# Side-chain swaps in a minibinder against a DUF433 protein

The target is a bacterial DUF433 domain-containing protein.

Target sequence: MSTDKTKAKSWVQTSAGVCGGEPCIRNTRHTVSGLVEWKKLGLSDDRILEHHPDLTLADLEVAWAYYASHREDIERALQDLEDI

Starting minibinder: NPLKEAKEIIKRGMKRLKEFLKRVIRKILGDNKNALEDLEVYYEDEIQKALVLVEQAFEKGKLSEEEVAEILKRASKRLIAMVRRIIRSALNQ

The predicted pose of the binder on its target:
Amino acid sequence: MSTDKTKAKSWVQTSAGVCGGEPCIRNTRHTVSGLVEWKKLGLSDDRILEHHPDLTLADLEVAWAYYASHREDIERALQDLEDI
Amino acid sequence: NPLKEAKEIIKRGMKRLKEFLKRVIRKILGDNKNALEDLEVYYEDEIQKALVLVEQAFEKGKLSEEEVAEILKRASKRLIAMVRRIIRSALNQ
């Protein structure tokens, strides 16, 4: 019961002082914008998961859904990294 | 082995930058555990992405000193920007 509530539950957290205030997957420090960048490298989800052993496929699916519904915010976060 | 040399250049450059950025965080925010942990996670993520880019360039026959320098420069700028974000977020609480 509790495992299902914490494991693949579709949540994205934004907390001041954590992840630079960016949306992160569950209680991890993996930002949605960071995962979107992994996807932009052209890697499959399985290859992305190899680099993120604390994440599951359900976590990536949540990240992609969040990106689809918050595209402008995520793209702005990524563009801010390029403006240095 | 050019692939191995390229990866070592990336790792060394990024580690030096991380140690510098840790000092910057400590100077501005003190021993802020969340900020220092965020830096470690961002650092590892940027290294792994840079190594994938090096591998992709090598597989395409495009690995060169110029390509390695560009990959390292991009990864470095991104880590710096991430630290600016960390600091801004911590100060805006």

All structures and binding effects described here come from computation, not from measurement.

## Variant 1

The model says that swapping the binder's Val52 to Ile, Arg74 to Glu and Ile86 to Met weakens the interface. Ile52 reaches beyond the target's Leu41 to Trp38, Leu43 and His51, while Met86 stays peripheral. The likelier problem is charge: Glu74 puts an acid beside the target's Glu82, where arginine made a salt bridge. The binder's Arg78 loses its bridge to Glu82 too.

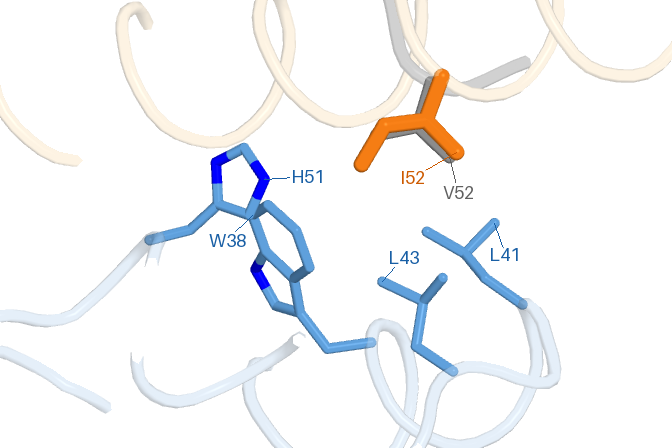
Val52 to Ile, with the old side chain gray, the new one orange, and the target's Trp38, Leu41, Leu43 and His51 blue. Here and below, any dashes link polar atoms that lie close in one sampled model; only those that persist from model to model count as bonds in the text.

## Variant 2

For predicted binding, Asp45 to Val with Gln93 to Phe is severely detrimental. Asp45, on the binder's second helix, hydrogen-bonds to the target's Trp38 and His52. Valine still lies against the tryptophan but cannot accept hydrogen bonds, which probably matters. At the binder's tip, Phe93 also gives up the contact with target Ala16.

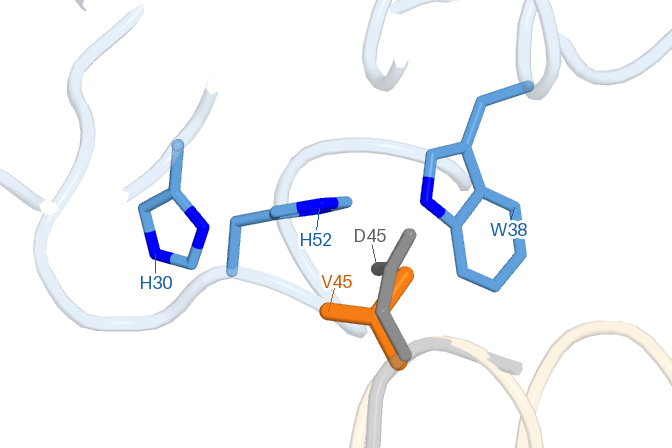
Asp45 to Val, with the target's His30, Trp38 and His52.

## Variant 3

Computed affinity after Asn34 to Arg, Val41 to Ser and Arg78 to Leu stands below that of the running best. Arg34 loses asparagine's hydrogen bonds to the target's Arg29, though Ser41 stays against that residue. Leu78 keeps touching target Leu81 but cannot form salt bridges with target Glu37 and Glu82. Either polar loss could contribute.

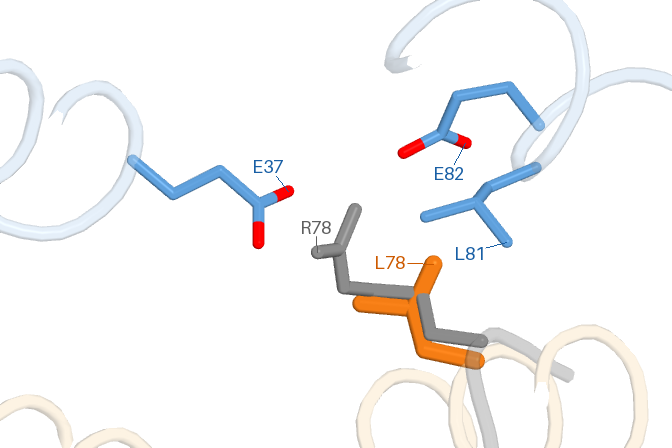
Arg78 to Leu, with the target's Glu37, Leu81 and Glu82.

## Variant 4

The model finds that Arg74 to Ile with Lys77 to Tyr leaves the interface about as strong as before. On the binder's third helix, Tyr77 rests against the target's Ile84 as lysine did, and Ile74 drops the salt bridge to target Glu82. That bridge seems dispensable, suggesting that losing a positive charge here is easier than reversing it.

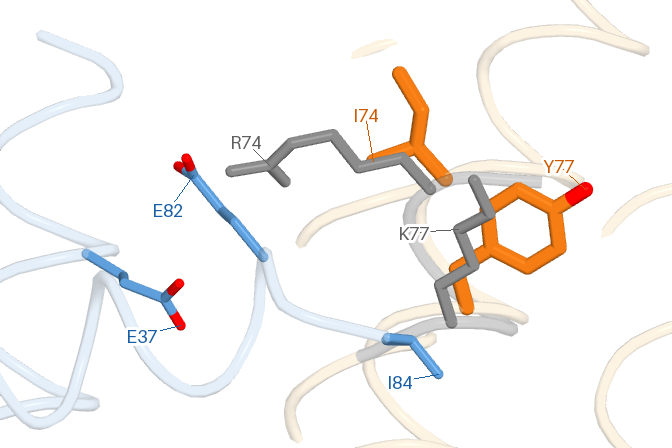
Lys77 to Tyr and Arg74 to Ile, with the target's Glu37, Glu82 and Ile84.

## Variant 5

The combination of Glu37 to Val, Asp45 to Val and Leu53 to Gln is predicted to be detrimental. The binder's Val37 touches target Arg29 without the former salt bridge, and Gln53 stays against target Leu41. Val45 again forfeits the hydrogen bonds to target Trp38 and His52, and the binder's Val52 again slips off Leu41. The repetition points toward position 45.

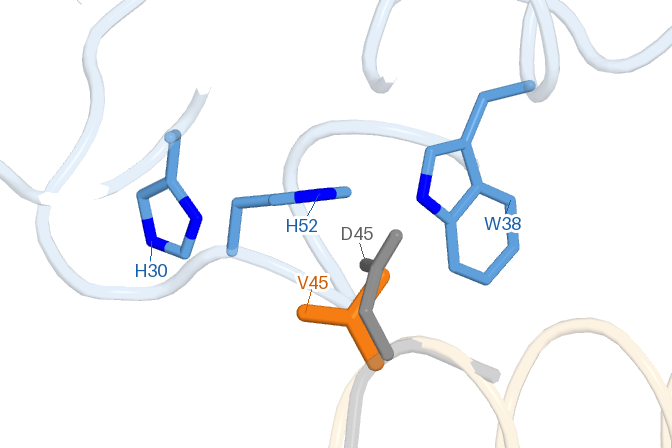
Asp45 to Val, beside target residues His30, Trp38 and His52.

## Variant 6

With Asp38 to Thr and Gln93 to Phe, expected affinity falls below that of the running best. Asp38 pairs with the target's Arg29 and hydrogen-bonds to the backbone of target Cys19. Threonine bonds to Arg29 and the neighboring Val18 backbone, but lacks the charge that probably suits this loop site. Phe93 only grazes target Ala16 and may share the cost.

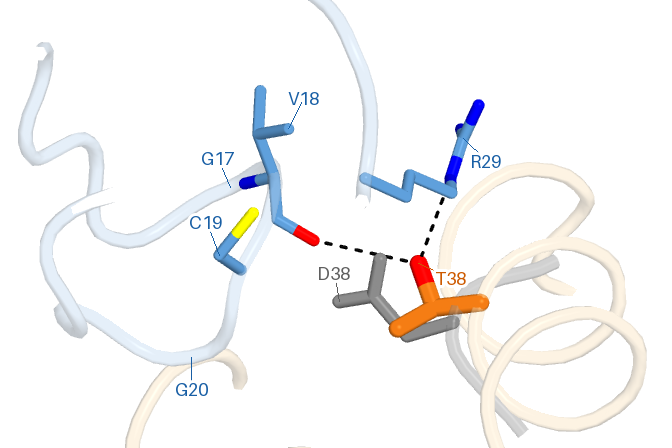
Asp38 to Thr, with the target's Gly17 through Gly20 and Arg29.

## Variant 7

In the model, Asp45 to Asn with Lys77 to Tyr leaves binding essentially intact. Asn45 preserves the hydrogen bonds to the target's Trp38 and His52, while Tyr77 this time finds no lasting partner. Set against the valine variants, this suggests that position 45 needs hydrogen bonding more than negative charge.

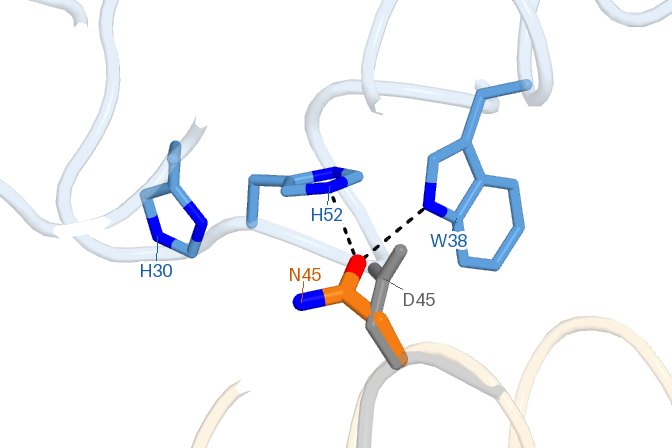
Asp45 to Asn, with the target's His30, Trp38 and His52.

## Variant 8

Together, Glu37 to Arg, Lys49 to Asn and Ala81 to Leu are highly detrimental to predicted binding. The complex is too uncertain for new contacts to be read. Arg37 could repel the target's Arg29, Asn49 removes a lysine that paired with target Glu37 and lay across Trp38 and Leu41, and the binder's new leucine could crowd target Leu81 and Ile84.

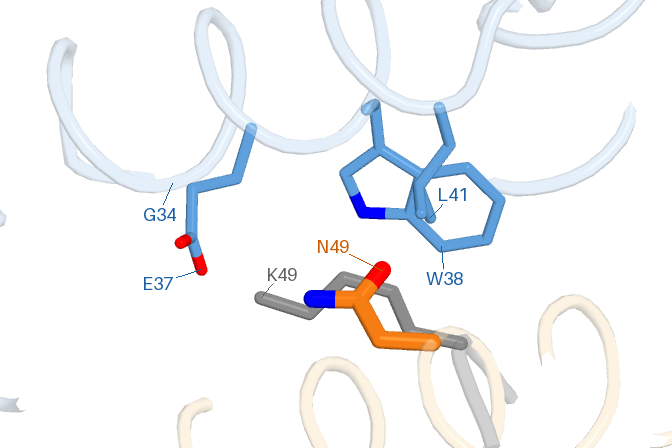
Lys49 to Asn, with the target's Gly34, Glu37, Trp38 and Leu41.

## Variant 9

Predicted affinity after Tyr42 to Gln, Lys77 to Arg and Arg78 to Met stands above that of the running best. Met78 trades salt bridges for packing against the target's Glu37, while still touching Leu81. Gln42 abandons tyrosine's contacts with target Cys19, and Arg77 only brushes the target's tail.

Meanwhile the binder's Asp38 settles against target Val18 and Cys19, and its Ser89 hydrogen-bonds to the target's Ala16 backbone. A closer fit to this loop may help, though no single swap can be credited. All three carry forward into the new running best.

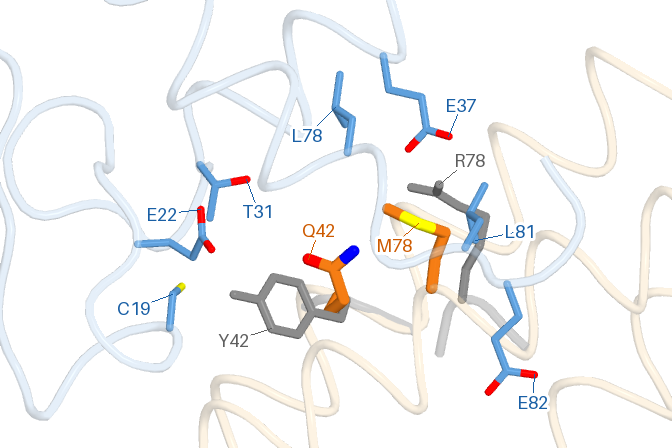
Arg78 to Met and Tyr42 to Gln, with target residues including Cys19, Glu22, Glu37, Leu81 and Glu82.

## Variant 10

The model says Phe20 to Lys, Glu37 to Ala and Glu66 to Ala weaken the interface. Ala37 touches the target's Arg29 as glutamate did, and the other two positions lie away from the target. The contacts do not explain the loss. Replacing phenylalanine with a charge might disturb the binder's own helix packing.

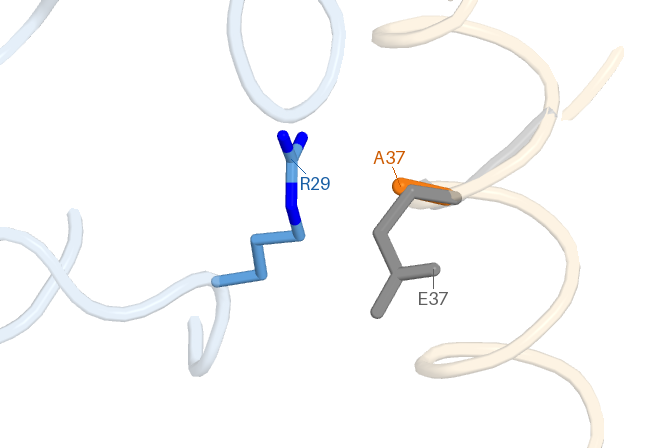
The binder's Glu37 to Ala, with the target's Arg29.

## Variant 11

For computed binding, the set of Asp38 to Glu, Asp45 to Glu and Ala81 to Val is detrimental. Glu38 keeps the backbone bond to target Cys19 but loses the salt bridge to Arg29. Glu45 retains its hydrogen bonds and adds one to target His30, and Val81 touches target Leu81. Despite these additions, the longer side chains may fit less well.

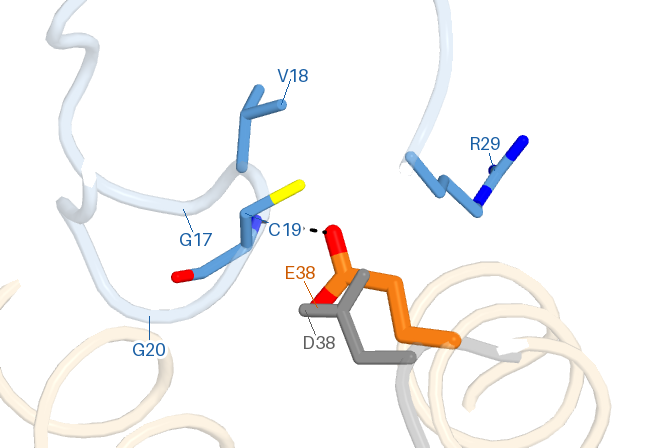
Asp38 to Glu, with the target's Gly17 through Gly20 and Arg29.

## Variant 12

After Glu37 to Pro and Leu53 to Ala, modelled affinity rises above that of the running best. Pro37 stays against the target's Arg29, and the binder's nearby Asn34 now touches target Gly17 and hydrogen-bonds to its backbone. Proline's constrained backbone may shape the start of the second helix to allow this. Ala53 withdraws from target Leu41, so that contact appears unnecessary. Both swaps join the running best.

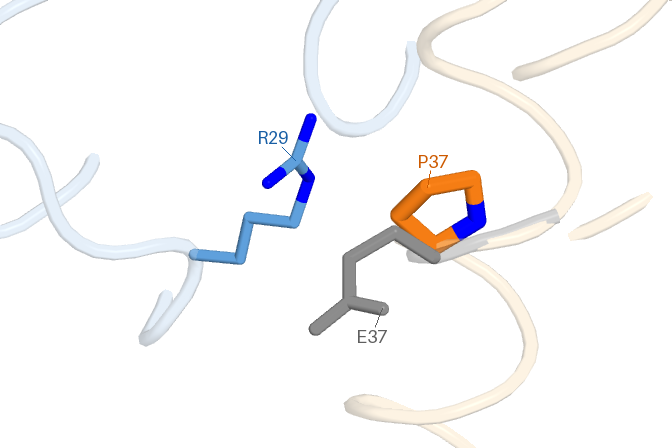
The binder's Glu37 to Pro, with the target's Arg29.

## Variant 13

The model says Met78 to Leu with Gln93 to Phe greatly weakens the interface, and it gives no reliable docking arrangement. Previously Met78 lay against the target's Leu81 and Gln93 against its Ala16. Branched leucine may fit less readily than flexible methionine, but both swaps have already appeared in poorer variants, so neither can be singled out.

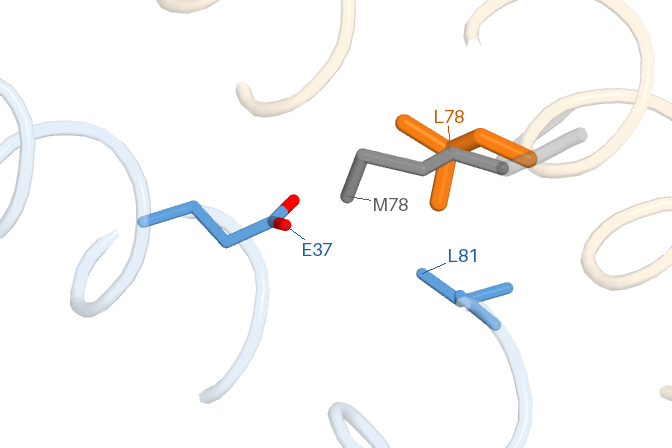
Met78 to Leu, with the variant laid onto the earlier design's pose beside the target's Glu37 and Leu81.

## Variant 14

For predicted binding, Glu8 to Arg with Pro37 to Ala is roughly neutral. Position 8, on the first helix, stays clear of the target. Ala37 only skims target Arg29, and the binder's Asn34 lets go of target Gly17. Proline thus seems to support that contact without being essential, and Ala53 may account for some of the earlier gain. The running best keeps Glu8 and Pro37.

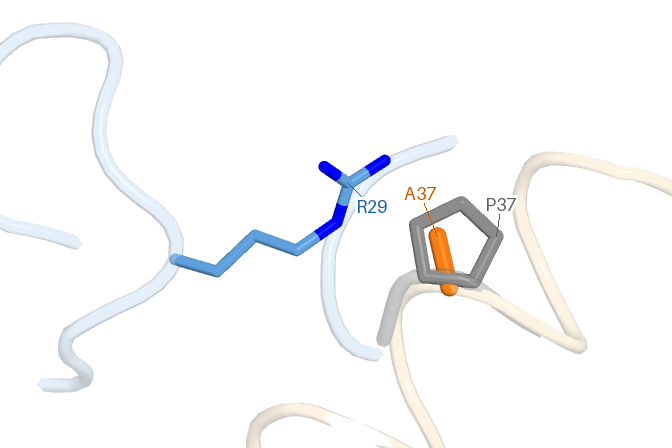
Pro37 to Ala, with the target's Arg29.

## Variant 15

Expected affinity after Asp45 to Leu, Val52 to Ala and Ile86 to Phe stands far below that of the running best. No dependable complex emerges, leaving only the old contacts to reason from. Leucine cannot hydrogen-bond to target Trp38 and His52, alanine shrinks a side chain that covered target Trp38, Leu41 and Leu43, and phenylalanine adds bulk where isoleucine met target Cys19.

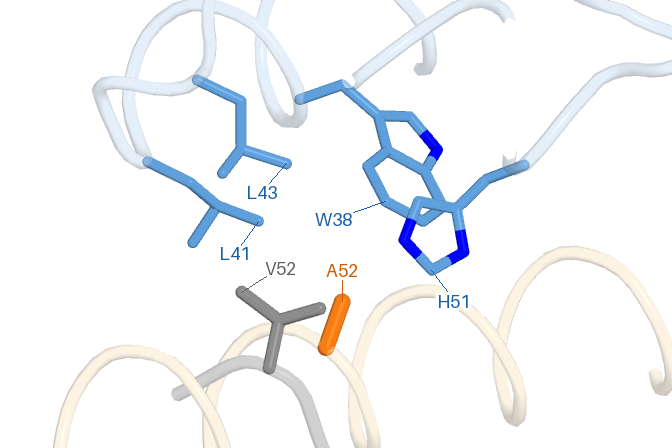
Val52 to Ala, with the target's Trp38, Leu41, Leu43 and His51.

## Variant 16

According to the model, Pro37 to Ala, Gln48 to Leu and Ala53 to Leu weaken the interface. Leu48 lies against the target's Trp38 as glutamine did, and Leu53 regains target Leu41, while the binder's Asn34 and Gln93 lose target Gly17 and Ala16. Since Ala37 was tolerated earlier, the leucines are the likelier cause. More hydrophobic bulk here need not mean a better fit.

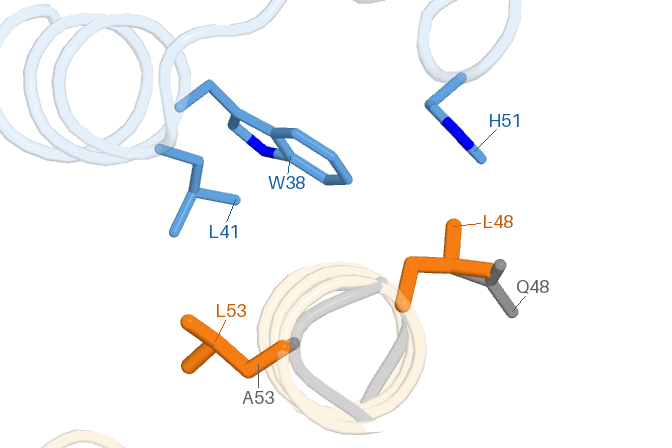
Gln48 to Leu and Ala53 to Leu, with the target's Trp38, Leu41 and His51.

## Variant 17

Pairing Pro37 to Ala with Met82 to Ser is strongly detrimental to modelled binding. Met82 lay against the target's Cys19, whereas the short, polar serine only grazes target Leu81. The binder's Asp38 also stops packing against Cys19, and its Asn34 again leaves target Gly17. Given the earlier tolerance of Ala37, losing methionine's nonpolar cover over Cys19 is the probable cause.

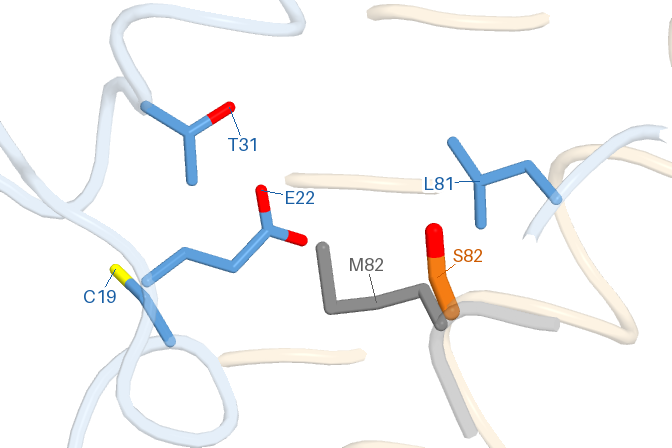
Met82 to Ser, with the target's Cys19, Glu22, Thr31 and Leu81.

## Variant 18

With Asp45 to Phe and Arg77 to His, computed affinity drops far below that of the running best. The binder's placement is too uncertain to interpret. Arg77 made only glancing contact with target Leu81 and Ile84, so suspicion falls on Phe45, a large ring that cannot replace the hydrogen bonds to target Trp38 and His52.

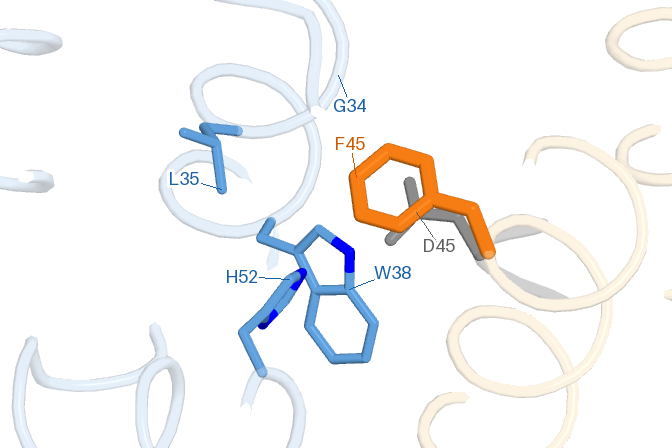
Asp45 to Phe, with the target's Gly34, Leu35, Trp38 and His52.

## The final design and what the target wants

The best design overall is variant 12, which has a confidently modelled interface and is predicted to bind better than the start. It carries Glu37 to Pro, Tyr42 to Gln, Leu53 to Ala, Lys77 to Arg and Arg78 to Met.

Final sequence: NPLKEAKEIIKRGMKRLKEFLKRVIRKILGDNKNALPDLEVQYEDEIQKALVAVEQAFEKGKLSEEEVAEILKRASRMLIAMVRRIIRSALNQ

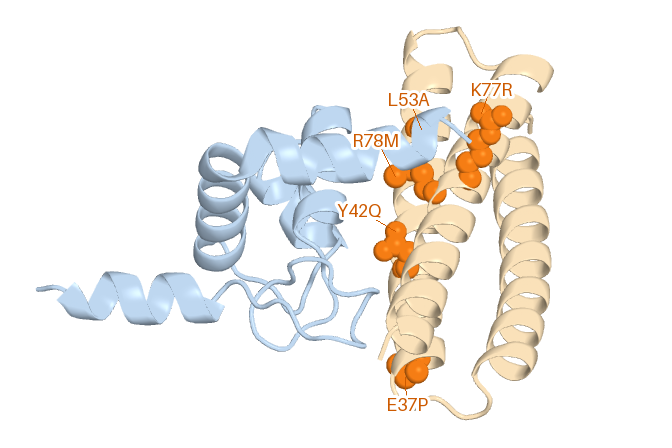
The final complex, with the target pale blue, the binder pale orange and side chains that differ from the start as orange spheres.

Most swaps came in groups, so preferences at single positions are inferences. On the binder's second helix, the predictions favor a short hydrogen-bonding residue, Asp or Asn, at position 45, facing the target's Trp38 and His52. They also favor Asp38 and Asn34 against target Arg29 and the Gly17 to Cys19 loop. Val52 covers the target's hydrophobic patch around Leu41, and Lys49 pairs with target Glu37. Position 37 does well with Pro or, in one variant, Ala, and position 53 can be small.

On the third helix, the predictions favor flexible nonpolar side chains, with Met78 against target Leu81 and Met82 against target Cys19, alongside a small Ala81. The binder's Arg85 forms a salt bridge with target Glu22 in both the starting and final designs, but is untested.

The predictions disfavor hydrophobic residues at binder position 45, glutamates replacing the aspartates at 38 and 45, and serine at 82. More tentatively, they argue against like charges facing target Arg29 or Glu82, leucine at binder position 78 and phenylalanine at 93.